# Fitting a minibinder to a Marinobacter YfiR family protein

The starting design was a 65-residue minibinder that laid its second and third helices against a YfiR family protein from Marinobacter. None of these binders was made or tested; all structures and binding effects are predictions.

Target sequence: MYQHDYSFRGQLVRDHLKYLVSLVLSLSLSLASAHASIRSEYEVKAAFLYNFTRFVAWSNGATVSEPLDVCIYGDEPFGDLLAPLQGRKSQGRELQLRYPSVVADIAGCDVLFIGQSQSRNVDELLKMAQSQRGVLTVSDLPDFIRKGGIVGYVKQGNVIRFEISLKAAIEAGLTINSRLLELAVRVLR

Starting binder: SNEELKEYLEILEKKVKKKLKGASKKRRKQVEEFVKIIRFLIETNPDGDSRAILVLLRHLEKLIQ

Co-folded model of the target and the binder:
């Protein structure tokens, strides 16, 4: 009687343990999959950010000896995904990442990425960038180019594309490669 | 190298056509436009720096899994 009880209880414990282990593994895989999806999205955005700098001409007379200052404003899920941009060359200029935390510190940015955390501050940030000229503004905020931004990310399902305001670029003193414009989802002229 | 990137893209383009055969016209167009961006970046990559382009190629591969 006792041996049958122990054998039966031992079998029940093993079955519950298998179920619990399977549940924990399933939850762990789900969390890892969600994290990998966010990381993949921001890897693409970082790759696009670098490649945008290859196809924009800053008309401010900057030389190849001057860094290309890429400013990230706001809390963004880039994490370490921007690290490969640091020190890379684009059109002969060495990229230098900066992380300004106040609007006044965006002075001297060649590229300004405005994160979604800054949706309430976008008008102020764009006004400051526009007062300087020579700032390529980039964001994944909805309708960024209608707000006066230059390059906005567009998400079509899990495909990441972009739209461009040529009007805003010209006002900023920037020239955008015509073939890059052809690849945009939309171009505001 | 750019030749290796071109070969990888060609392999992925064949996979896109096969895997998305049953997808909506809209979905196929969206992925094809993404392919055009990658092709442009390879064509205009005189240094052969593949790192950012490889990120995009890997993402394209994920889109069609």
């Amino acid at each position: 009687m006792y041996q049958h009880d122990y054998s039966f209880r031992g079998q029940l414990v093993r079955d519950h343990l298998k179920y619990l282990v399977s549940l924990v593994l399933s939850l762990s895989l789900s969390l890892a999959s969600a994290h990998a999806s966010i990381r993949s999205e921001y890897e693409v955005k970082a790759a696009f950010l670098y490649n945008f700098t290859r196809f924009v001409a800053w008309s401010n007379g900057a030389t190849v000896s001057e860094p290309l200052d890429v400013c990230i404003y706001g809390d963004e899920p880039f994490g370490d995904l921007l690290a490969p941009l640091q020190g890379r060359k684009s059109q002969g200029r060495e990229l230098q990442l900066r992380y300004p935390s106040v609007v006044a510190d965006i002075a001297g940015c060649d590229v300004l990425f405005i994160g979604q955390s800054q949706s309430r501050n976008v008008d102020e940030l764009l006004k400051m960038a526009q007062s300087q000229r020579g700032v390529l503004t980039v964001s994944d905020l909805p309708d960024f180019i209608r707000k006066g931004g230059i390059v906005g990310y567009v998400k079509q399902g899990n495909v990441i594309r972009f739209e461009i305001s040529l009007k805003a670029a010209i006002e900023a003193g920037l020239t955008i490669n015509s073939r890059l414009l052809e690849l945009a989802v939309r171009v505001l002229r | 190298s750019n030749e290796e990137l071109k070969e990888y893209l060609e392999i992925l383009e064949k996979k896109v056509k096969k895997k998305l055969k049953g997808a909506s016209k809209k979905r196929r167009k969206q992925v094809e436009e993404f392919v055009k961006i990658i092709r442009f970046l390879i064509e205009t990559n005189p240094d052969g720096d593949s790192r950012a382009i490889l990120v995009l190629l890997r993402h394209l591969e994920k889109l069609i899994q």

From helix 2, the binder's Phe34, Ile37, Phe40 and Leu41 covered a largely hydrophobic surface that included target Phe48, Phe55, Val159 and Leu183. From helix 3, Ala52, Val55, Leu56 and His59 lay along the target helix bearing Val44 and Ala47. Binder Glu33, Glu43 and Asp49 formed salt bridges with target Arg161, Arg179 and Arg88, respectively.

Each step was built on and compared with the baseline, the best design up to that point.

## Step 1: Alanines in place of Leu41 and Val55

With alanines in place of binder Leu41 and Val55, predicted binding was much weaker. Position 41 lost its hold on target Asn51 and Phe55, and position 55 no longer reached target Ala47. Trimming both helices probably left the interface underfilled, though neither substitution could be blamed alone. Both were dropped.

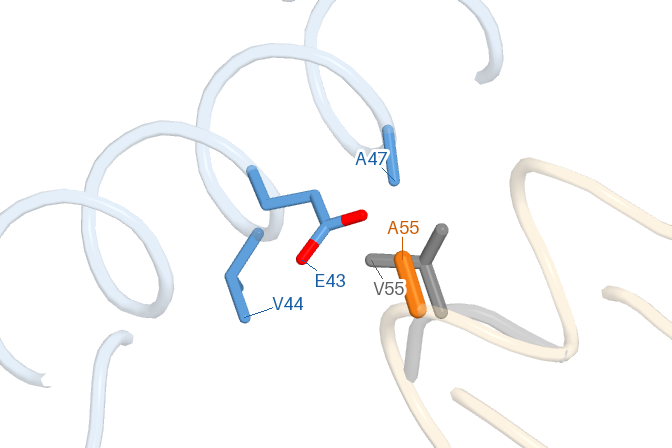
Alanine (orange) in place of binder Val55 (gray), with target Glu43, Val44 and Ala47 in blue. Each close-up shows one of several predicted models, with close polar atoms joined by dashes; the text follows the consensus of the predictions, so the two can differ.

## Step 2: Asparagine in place of Gln30

Asparagine in place of Gln30, in binder helix 2, left predicted binding essentially unchanged. The shorter amide still met target Gln156 and added Val159, while binder Arg27 and His59 lost their hydrogen bonds to target Asn158. These changes may have offset one another, and glutamine stayed.

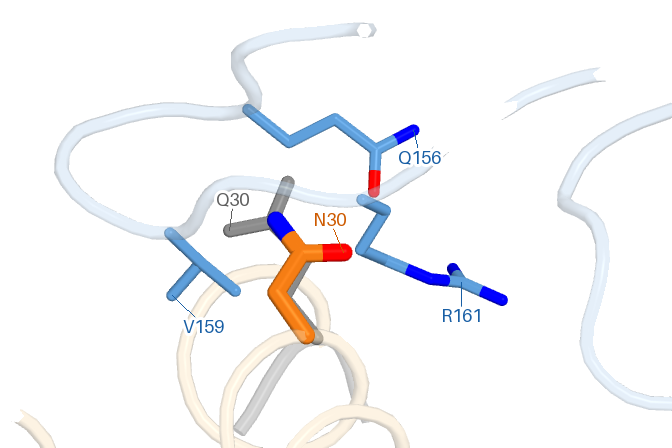
Asparagine in place of binder Gln30, with target Gln156, Val159 and Arg161.

## Step 3: Isoleucine in place of Val31, tyrosine in place of His59

Isoleucine in place of binder Val31, together with tyrosine in place of His59, was predicted to boost binding. Position 31 only grazed target Val159, as before. In helix 3, tyrosine gave up histidine's hydrogen bond to target Ser40, kept the contacts with Val44 and the Asn158 backbone, and reached Ile160, hydrogen bonding to its backbone too. That longer reach seemed the likelier cause, although tyrosine was never tried alone. Both substitutions entered the baseline.

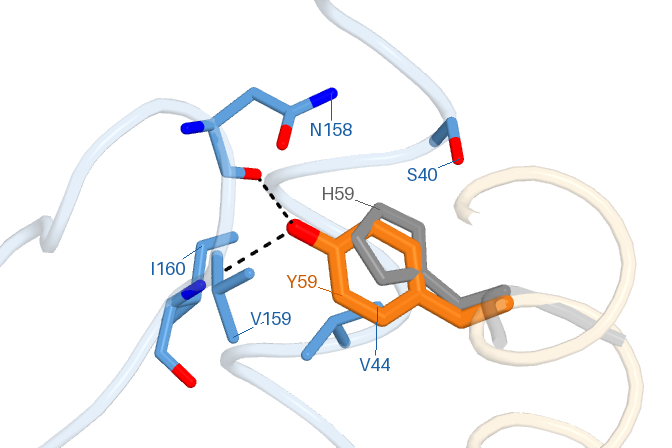
Tyrosine in place of binder His59, with target Ser40, Val44, Asn158 and Ile160.

## Step 4: Glycine in place of Glu33

Predicted binding was about the same with glycine in place of binder Glu33. This helix 2 glutamate had already lost its salt bridge to target Arg161 in the new baseline, so there was presumably little left to give up. Binder Tyr59 also lost its hydrogen bond to target Ile160, at no evident cost. Glycine was not adopted.

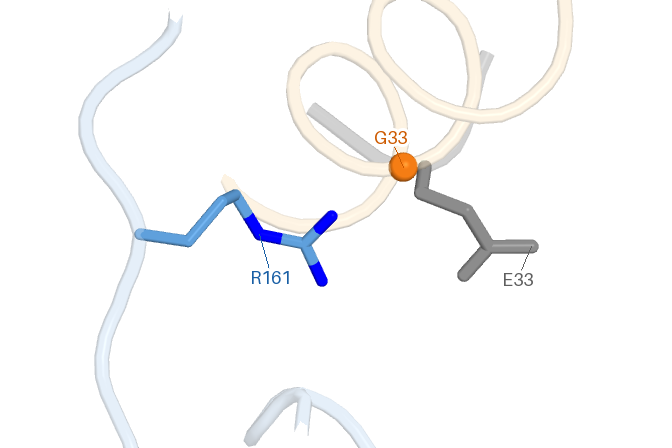
Glycine in place of binder Glu33, with target Arg161.

## Step 5: Glycine in place of Glu43, arginine in place of Ala52

Combining glycine in place of binder Glu43 with arginine in place of Ala52 made little difference to predicted binding. Glycine removed the salt bridge to target Arg179. The arginine kept contact with target Ala47 and reached Leu85, but brought its positive charge near target Arg88. Gains and losses may have balanced, and the baseline stood.

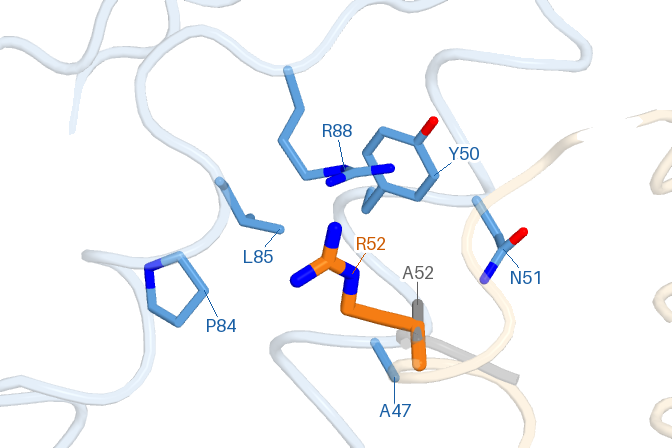
Arginine in place of binder Ala52, with target Ala47, Leu85 and Arg88.

## Step 6: Glutamate in place of Leu56

Glutamate in place of binder Leu56 was predicted to diminish binding sharply. From helix 3, leucine had nestled against target Val44, Ala47 and Phe48; glutamate retained only Val44. The binder shifted, and its Phe34 also left target Phe48. This nonpolar patch probably offered a carboxylate nothing to replace the water it shed. Leucine was retained.

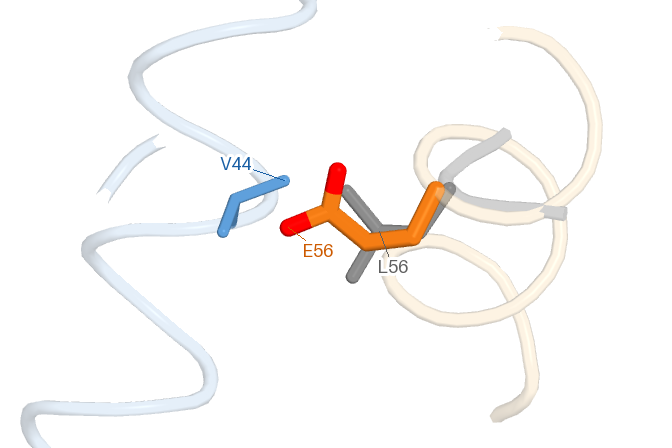
Glutamate in place of binder Leu56, with target Val44 and the old binder overlaid on the new pose.

## Step 7: Proline in place of Leu56

With proline in place of Leu56, the binder was predicted to bind more weakly. Proline merely brushed target Val44, Ala47 and Phe48, and binder Ala52 lost contact with target Ala47. Being uncharged was evidently not enough: proline lacks leucine's reach and may also have strained the helix. It was set aside.

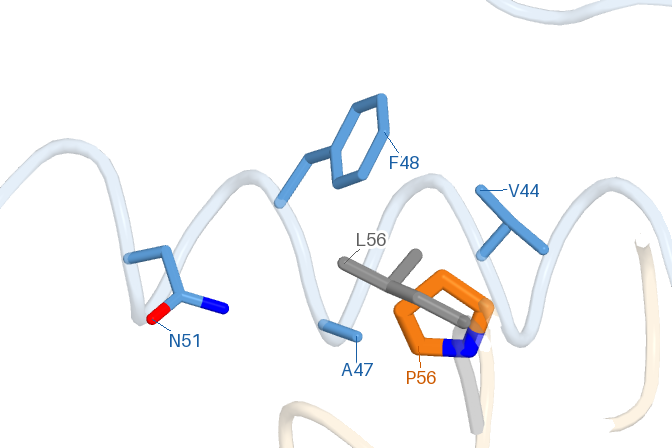
Proline in place of binder Leu56, with target Val44, Ala47 and Phe48.

## Step 8: Asparagine in place of Leu41

Predicted binding was reduced by asparagine in place of binder Leu41. Leucine had rested against target Asn51 and Phe55, whereas asparagine offered only a hydrogen bond to Asn51. That bond apparently could not repay the lost nonpolar contact, a reading consistent with step 1. Leucine remained.

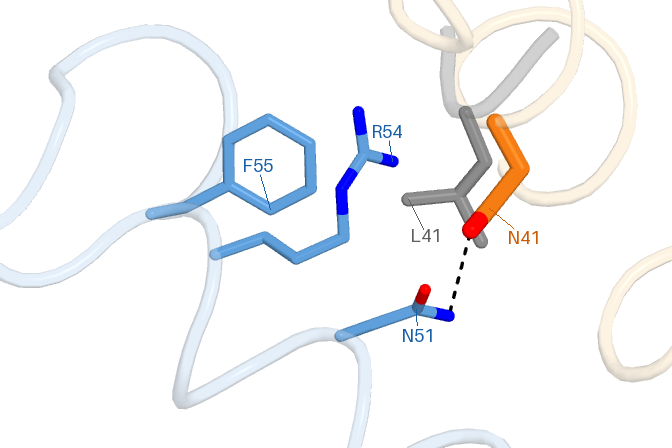
Asparagine in place of binder Leu41, with target Asn51, Arg54 and Phe55.

## Step 9: Tyrosine in place of Asp49

Tyrosine in place of Asp49, in the loop between the binder's contacting helices, gave weaker predicted binding. It exchanged the salt bridge to target Arg88 for contacts with Ala46, Ala47, Pro84 and Leu85 and a hydrogen bond to the Leu81 backbone. However, the binder shifted, and its Arg27, Gln30 and Phe34 each lost a contact. Accommodating the ring seemed to cost more than it gained, and aspartate stayed.

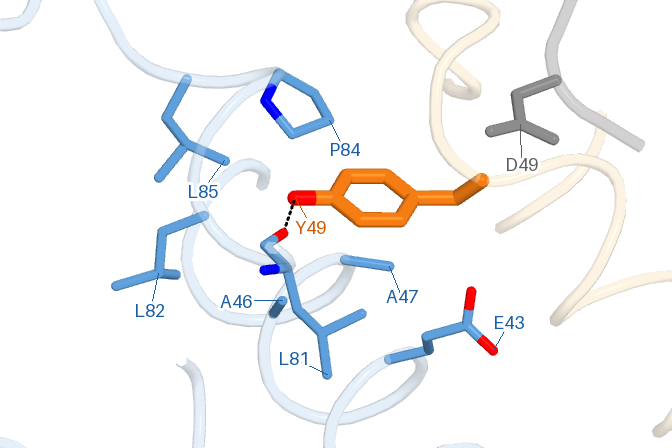
Tyrosine in place of binder Asp49, with target Ala46, Ala47, Leu81, Pro84 and Leu85 and the old binder overlaid on the new pose.

## Step 10: Arginine in place of Ile37, leucine in place of Lys62

A binder with arginine in place of Ile37 and leucine in place of Lys62 was predicted to bind far more weakly. It docked differently: position 37 left target Phe48, Arg161 and Leu183 for Ser37, Ser40 and Asn158, while position 62 moved from near target Ser40 to Tyr50 and Pro84. Arginine may have suited isoleucine's largely nonpolar site poorly, but the two effects could not be separated. Neither substitution was kept.

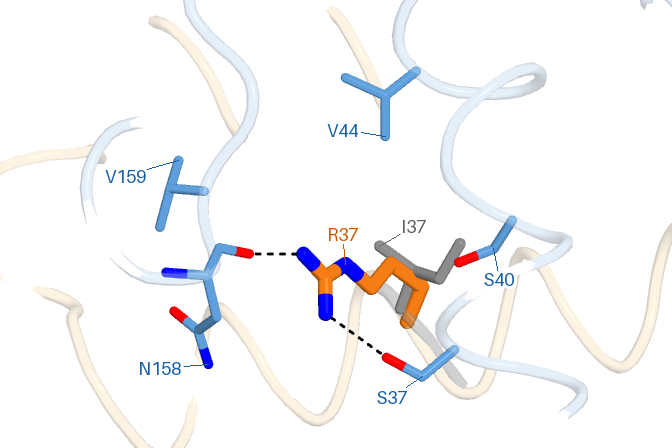
Arginine in place of binder Ile37, with target Ser37, Ser40 and Asn158 and the old binder overlaid on the new pose.

## Step 11: Tryptophan in place of Arg51

With tryptophan in place of binder Arg51, predicted binding was stronger. The arginine, in helix 3, had held a positive charge close to target Arg88. Tryptophan instead lay against that residue and spread over target Ala47, Tyr50, Pro84 and Leu85. Both relief of repulsion and burial of nonpolar surface plausibly helped. Unlike the tyrosine of step 9, this ring reached the patch without moving the binder. It joined the baseline.

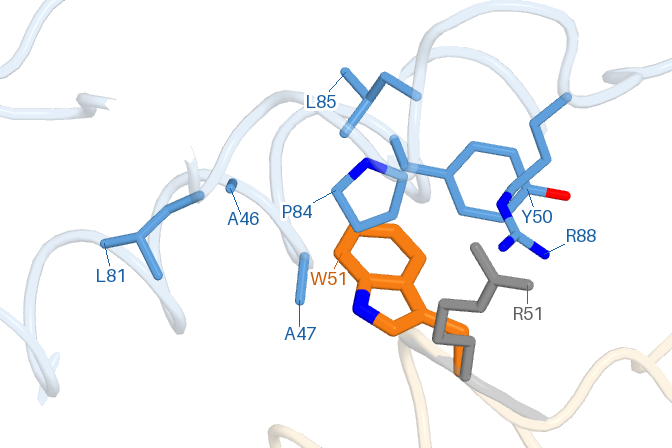
Tryptophan in place of binder Arg51, with target Ala47, Tyr50, Pro84, Leu85 and Arg88.

## Step 12: Glutamine in place of Glu43

Glutamine in place of binder Glu43 left predicted binding much as it was. The neutral amide lost the salt bridge from helix 2 to target Arg179 and scarcely met that residue. As step 5 had suggested, the charge pair seemed dispensable. The baseline did not change.

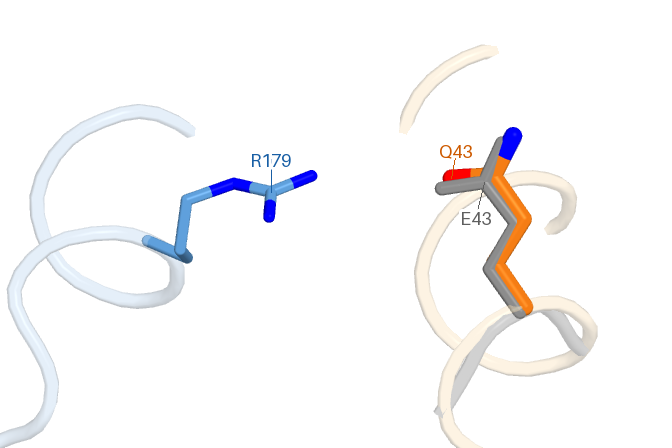
Glutamine in place of binder Glu43, with target Arg179.

## Step 13: Leucine in place of Phe40

Predicted binding held steady with leucine in place of binder Phe40. The smaller side chain kept target Arg179 and Leu183 but lost Phe55, while binder Glu33 and Arg58 gained salt bridges to target Arg161 and Glu43, respectively. Either leucine covered enough surface or those bridges compensated. Phenylalanine was retained.

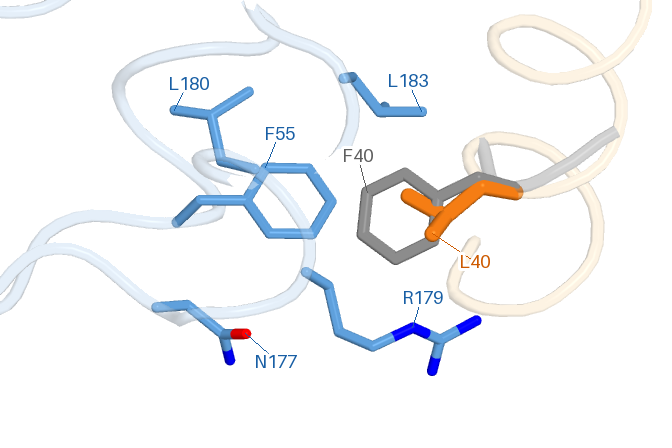
Leucine in place of binder Phe40, with target Phe55, Arg179 and Leu183.

## Step 14: Glutamate in place of Ile37

Glutamate in place of binder Ile37 was predicted to diminish binding. It still met target Phe48 and Leu183 and even formed a salt bridge with Arg161, but binder Phe34 lost target Phe48 and binder Leu56 lost target Ala47. Placing a charge against hydrophobic side chains probably cost more than the bridge returned, so isoleucine stayed.

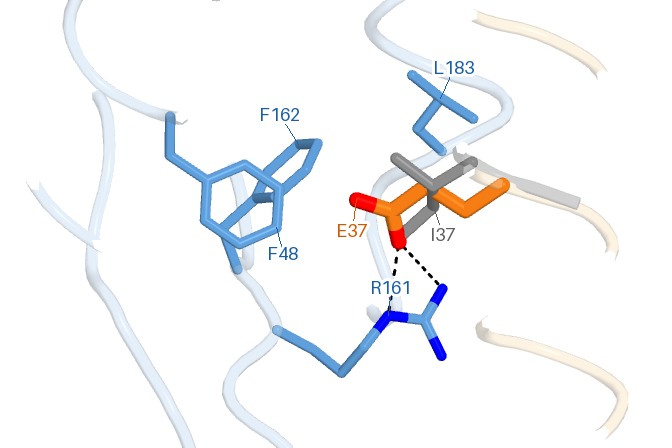
Glutamate in place of binder Ile37, with target Phe48, Arg161 and Leu183.

## Step 15: Glutamine in place of Asp49

With glutamine in place of binder Asp49, predicted binding was effectively unchanged. Hydrogen bonds to target Tyr50 and Arg88 replaced the salt bridge to Arg88. Taken with step 9, this suggested that the loop could do without the charge provided the binder stayed seated. The substitution was not carried forward.

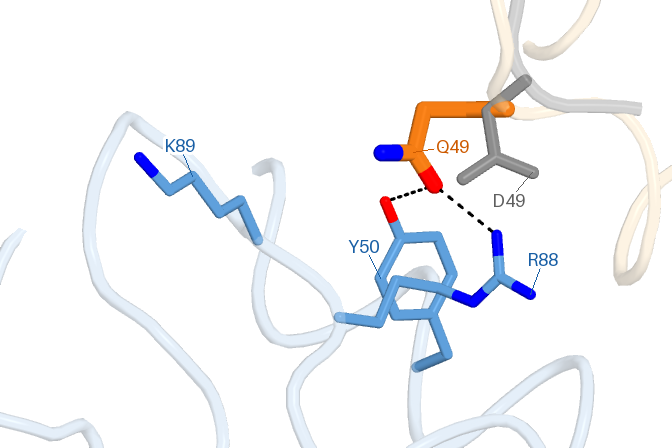
Glutamine in place of binder Asp49, with target Tyr50, Arg88 and Lys89.

## Step 16: Serine in place of Leu56, tryptophan in place of Leu63

Serine in place of binder Leu56, paired with tryptophan in place of Leu63, greatly reduced predicted binding. Serine lost target Ala47 and hardly reached Phe48. Farther along helix 3, tryptophan kept target Asn158 but lost Val159. The earlier results at position 56 made serine a likely contributor, though tryptophan's share was unknown. Both were discarded.

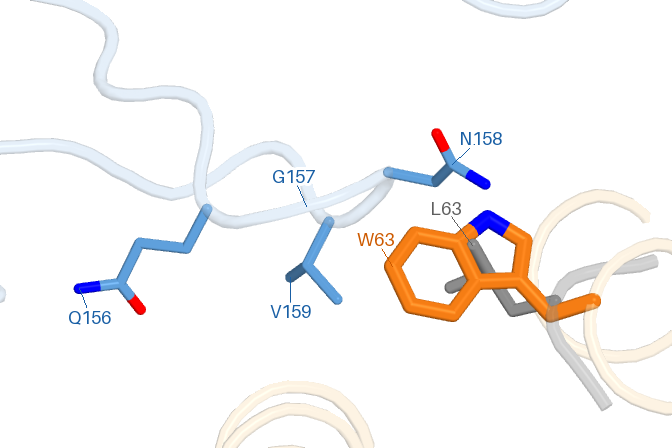
Tryptophan in place of binder Leu63, with target Asn158 and Val159.

## Step 17: Arginine in place of Phe34

Predicted binding was weaker with arginine in place of binder Phe34. Arginine stayed against target Phe48, lost Val159 and hydrogen bonded to the Ile160 backbone, while binder Tyr59 lost both its bond and its close fit to Ile160. The arginine appeared to displace an existing partner while covering less hydrophobic surface. It was not kept.

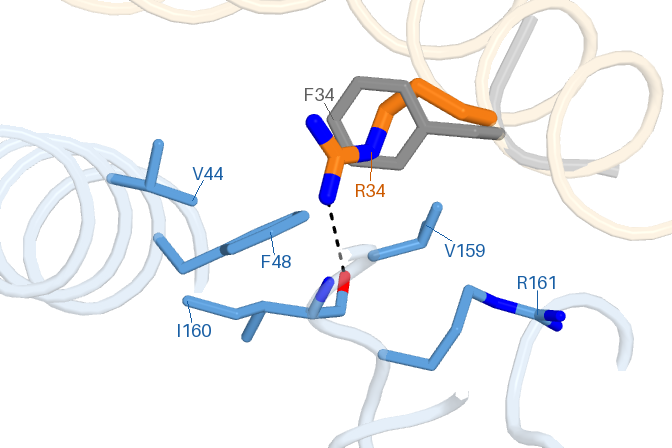
Arginine in place of binder Phe34, with target Phe48, Val159 and Ile160.

## Step 18: Threonine in place of Glu43

Threonine in place of binder Glu43 had no appreciable effect on predicted binding. The salt bridge to target Arg179 disappeared, and threonine found no lasting contact of its own. Like glycine and glutamine, it suggested that this position contributed little. The baseline stood.

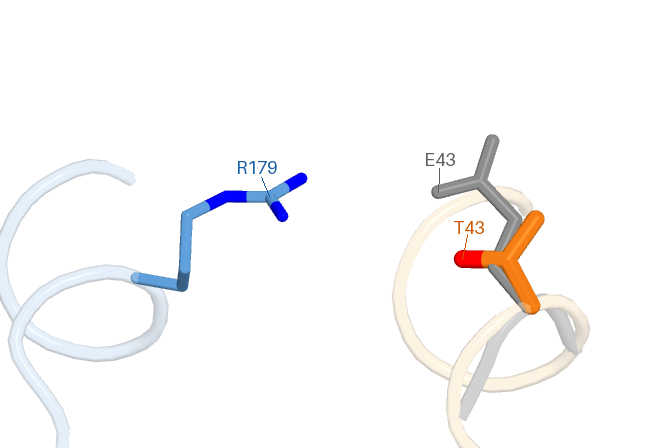
Threonine in place of binder Glu43, with target Arg179.

## The final design and what this target wants

The best design carried isoleucine in place of Val31, tyrosine in place of His59 and tryptophan in place of Arg51. It was predicted to bind far more tightly than the starting binder.

Final binder: SNEELKEYLEILEKKVKKKLKGASKKRRKQIEEFVKIIRFLIETNPDGDSWAILVLLRYLEKLIQ

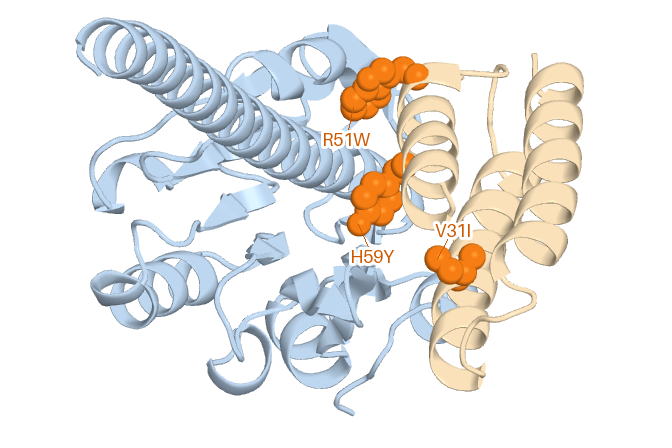
The final complex, with the target pale blue, the binder pale orange and the side chains that differ from the start as orange spheres.

The predictions favored a hydrophobic core of binder Phe34, Ile37, Leu41 and Leu56 over target Ala47, Phe48, Phe55, Val159 and Leu183. Beside it, they favored aromatic rings on helix 3: tryptophan at 51 against target Tyr50, Pro84, Leu85 and Arg88, and probably tyrosine at 59, reaching the target backbone at Asn158 and Ile160.

Other binder positions allowed more freedom. Position 30 accepted asparagine, 33 glycine, 40 leucine and 49 glutamine, and 43 needed no salt bridge.

The predictions argued against charged, polar or undersized side chains in the core, even where they made a new hydrogen bond or salt bridge. They also disfavored proline at binder position 56 and a bulky ring at loop position 49, where new contacts came with the loss of established ones along helix 2.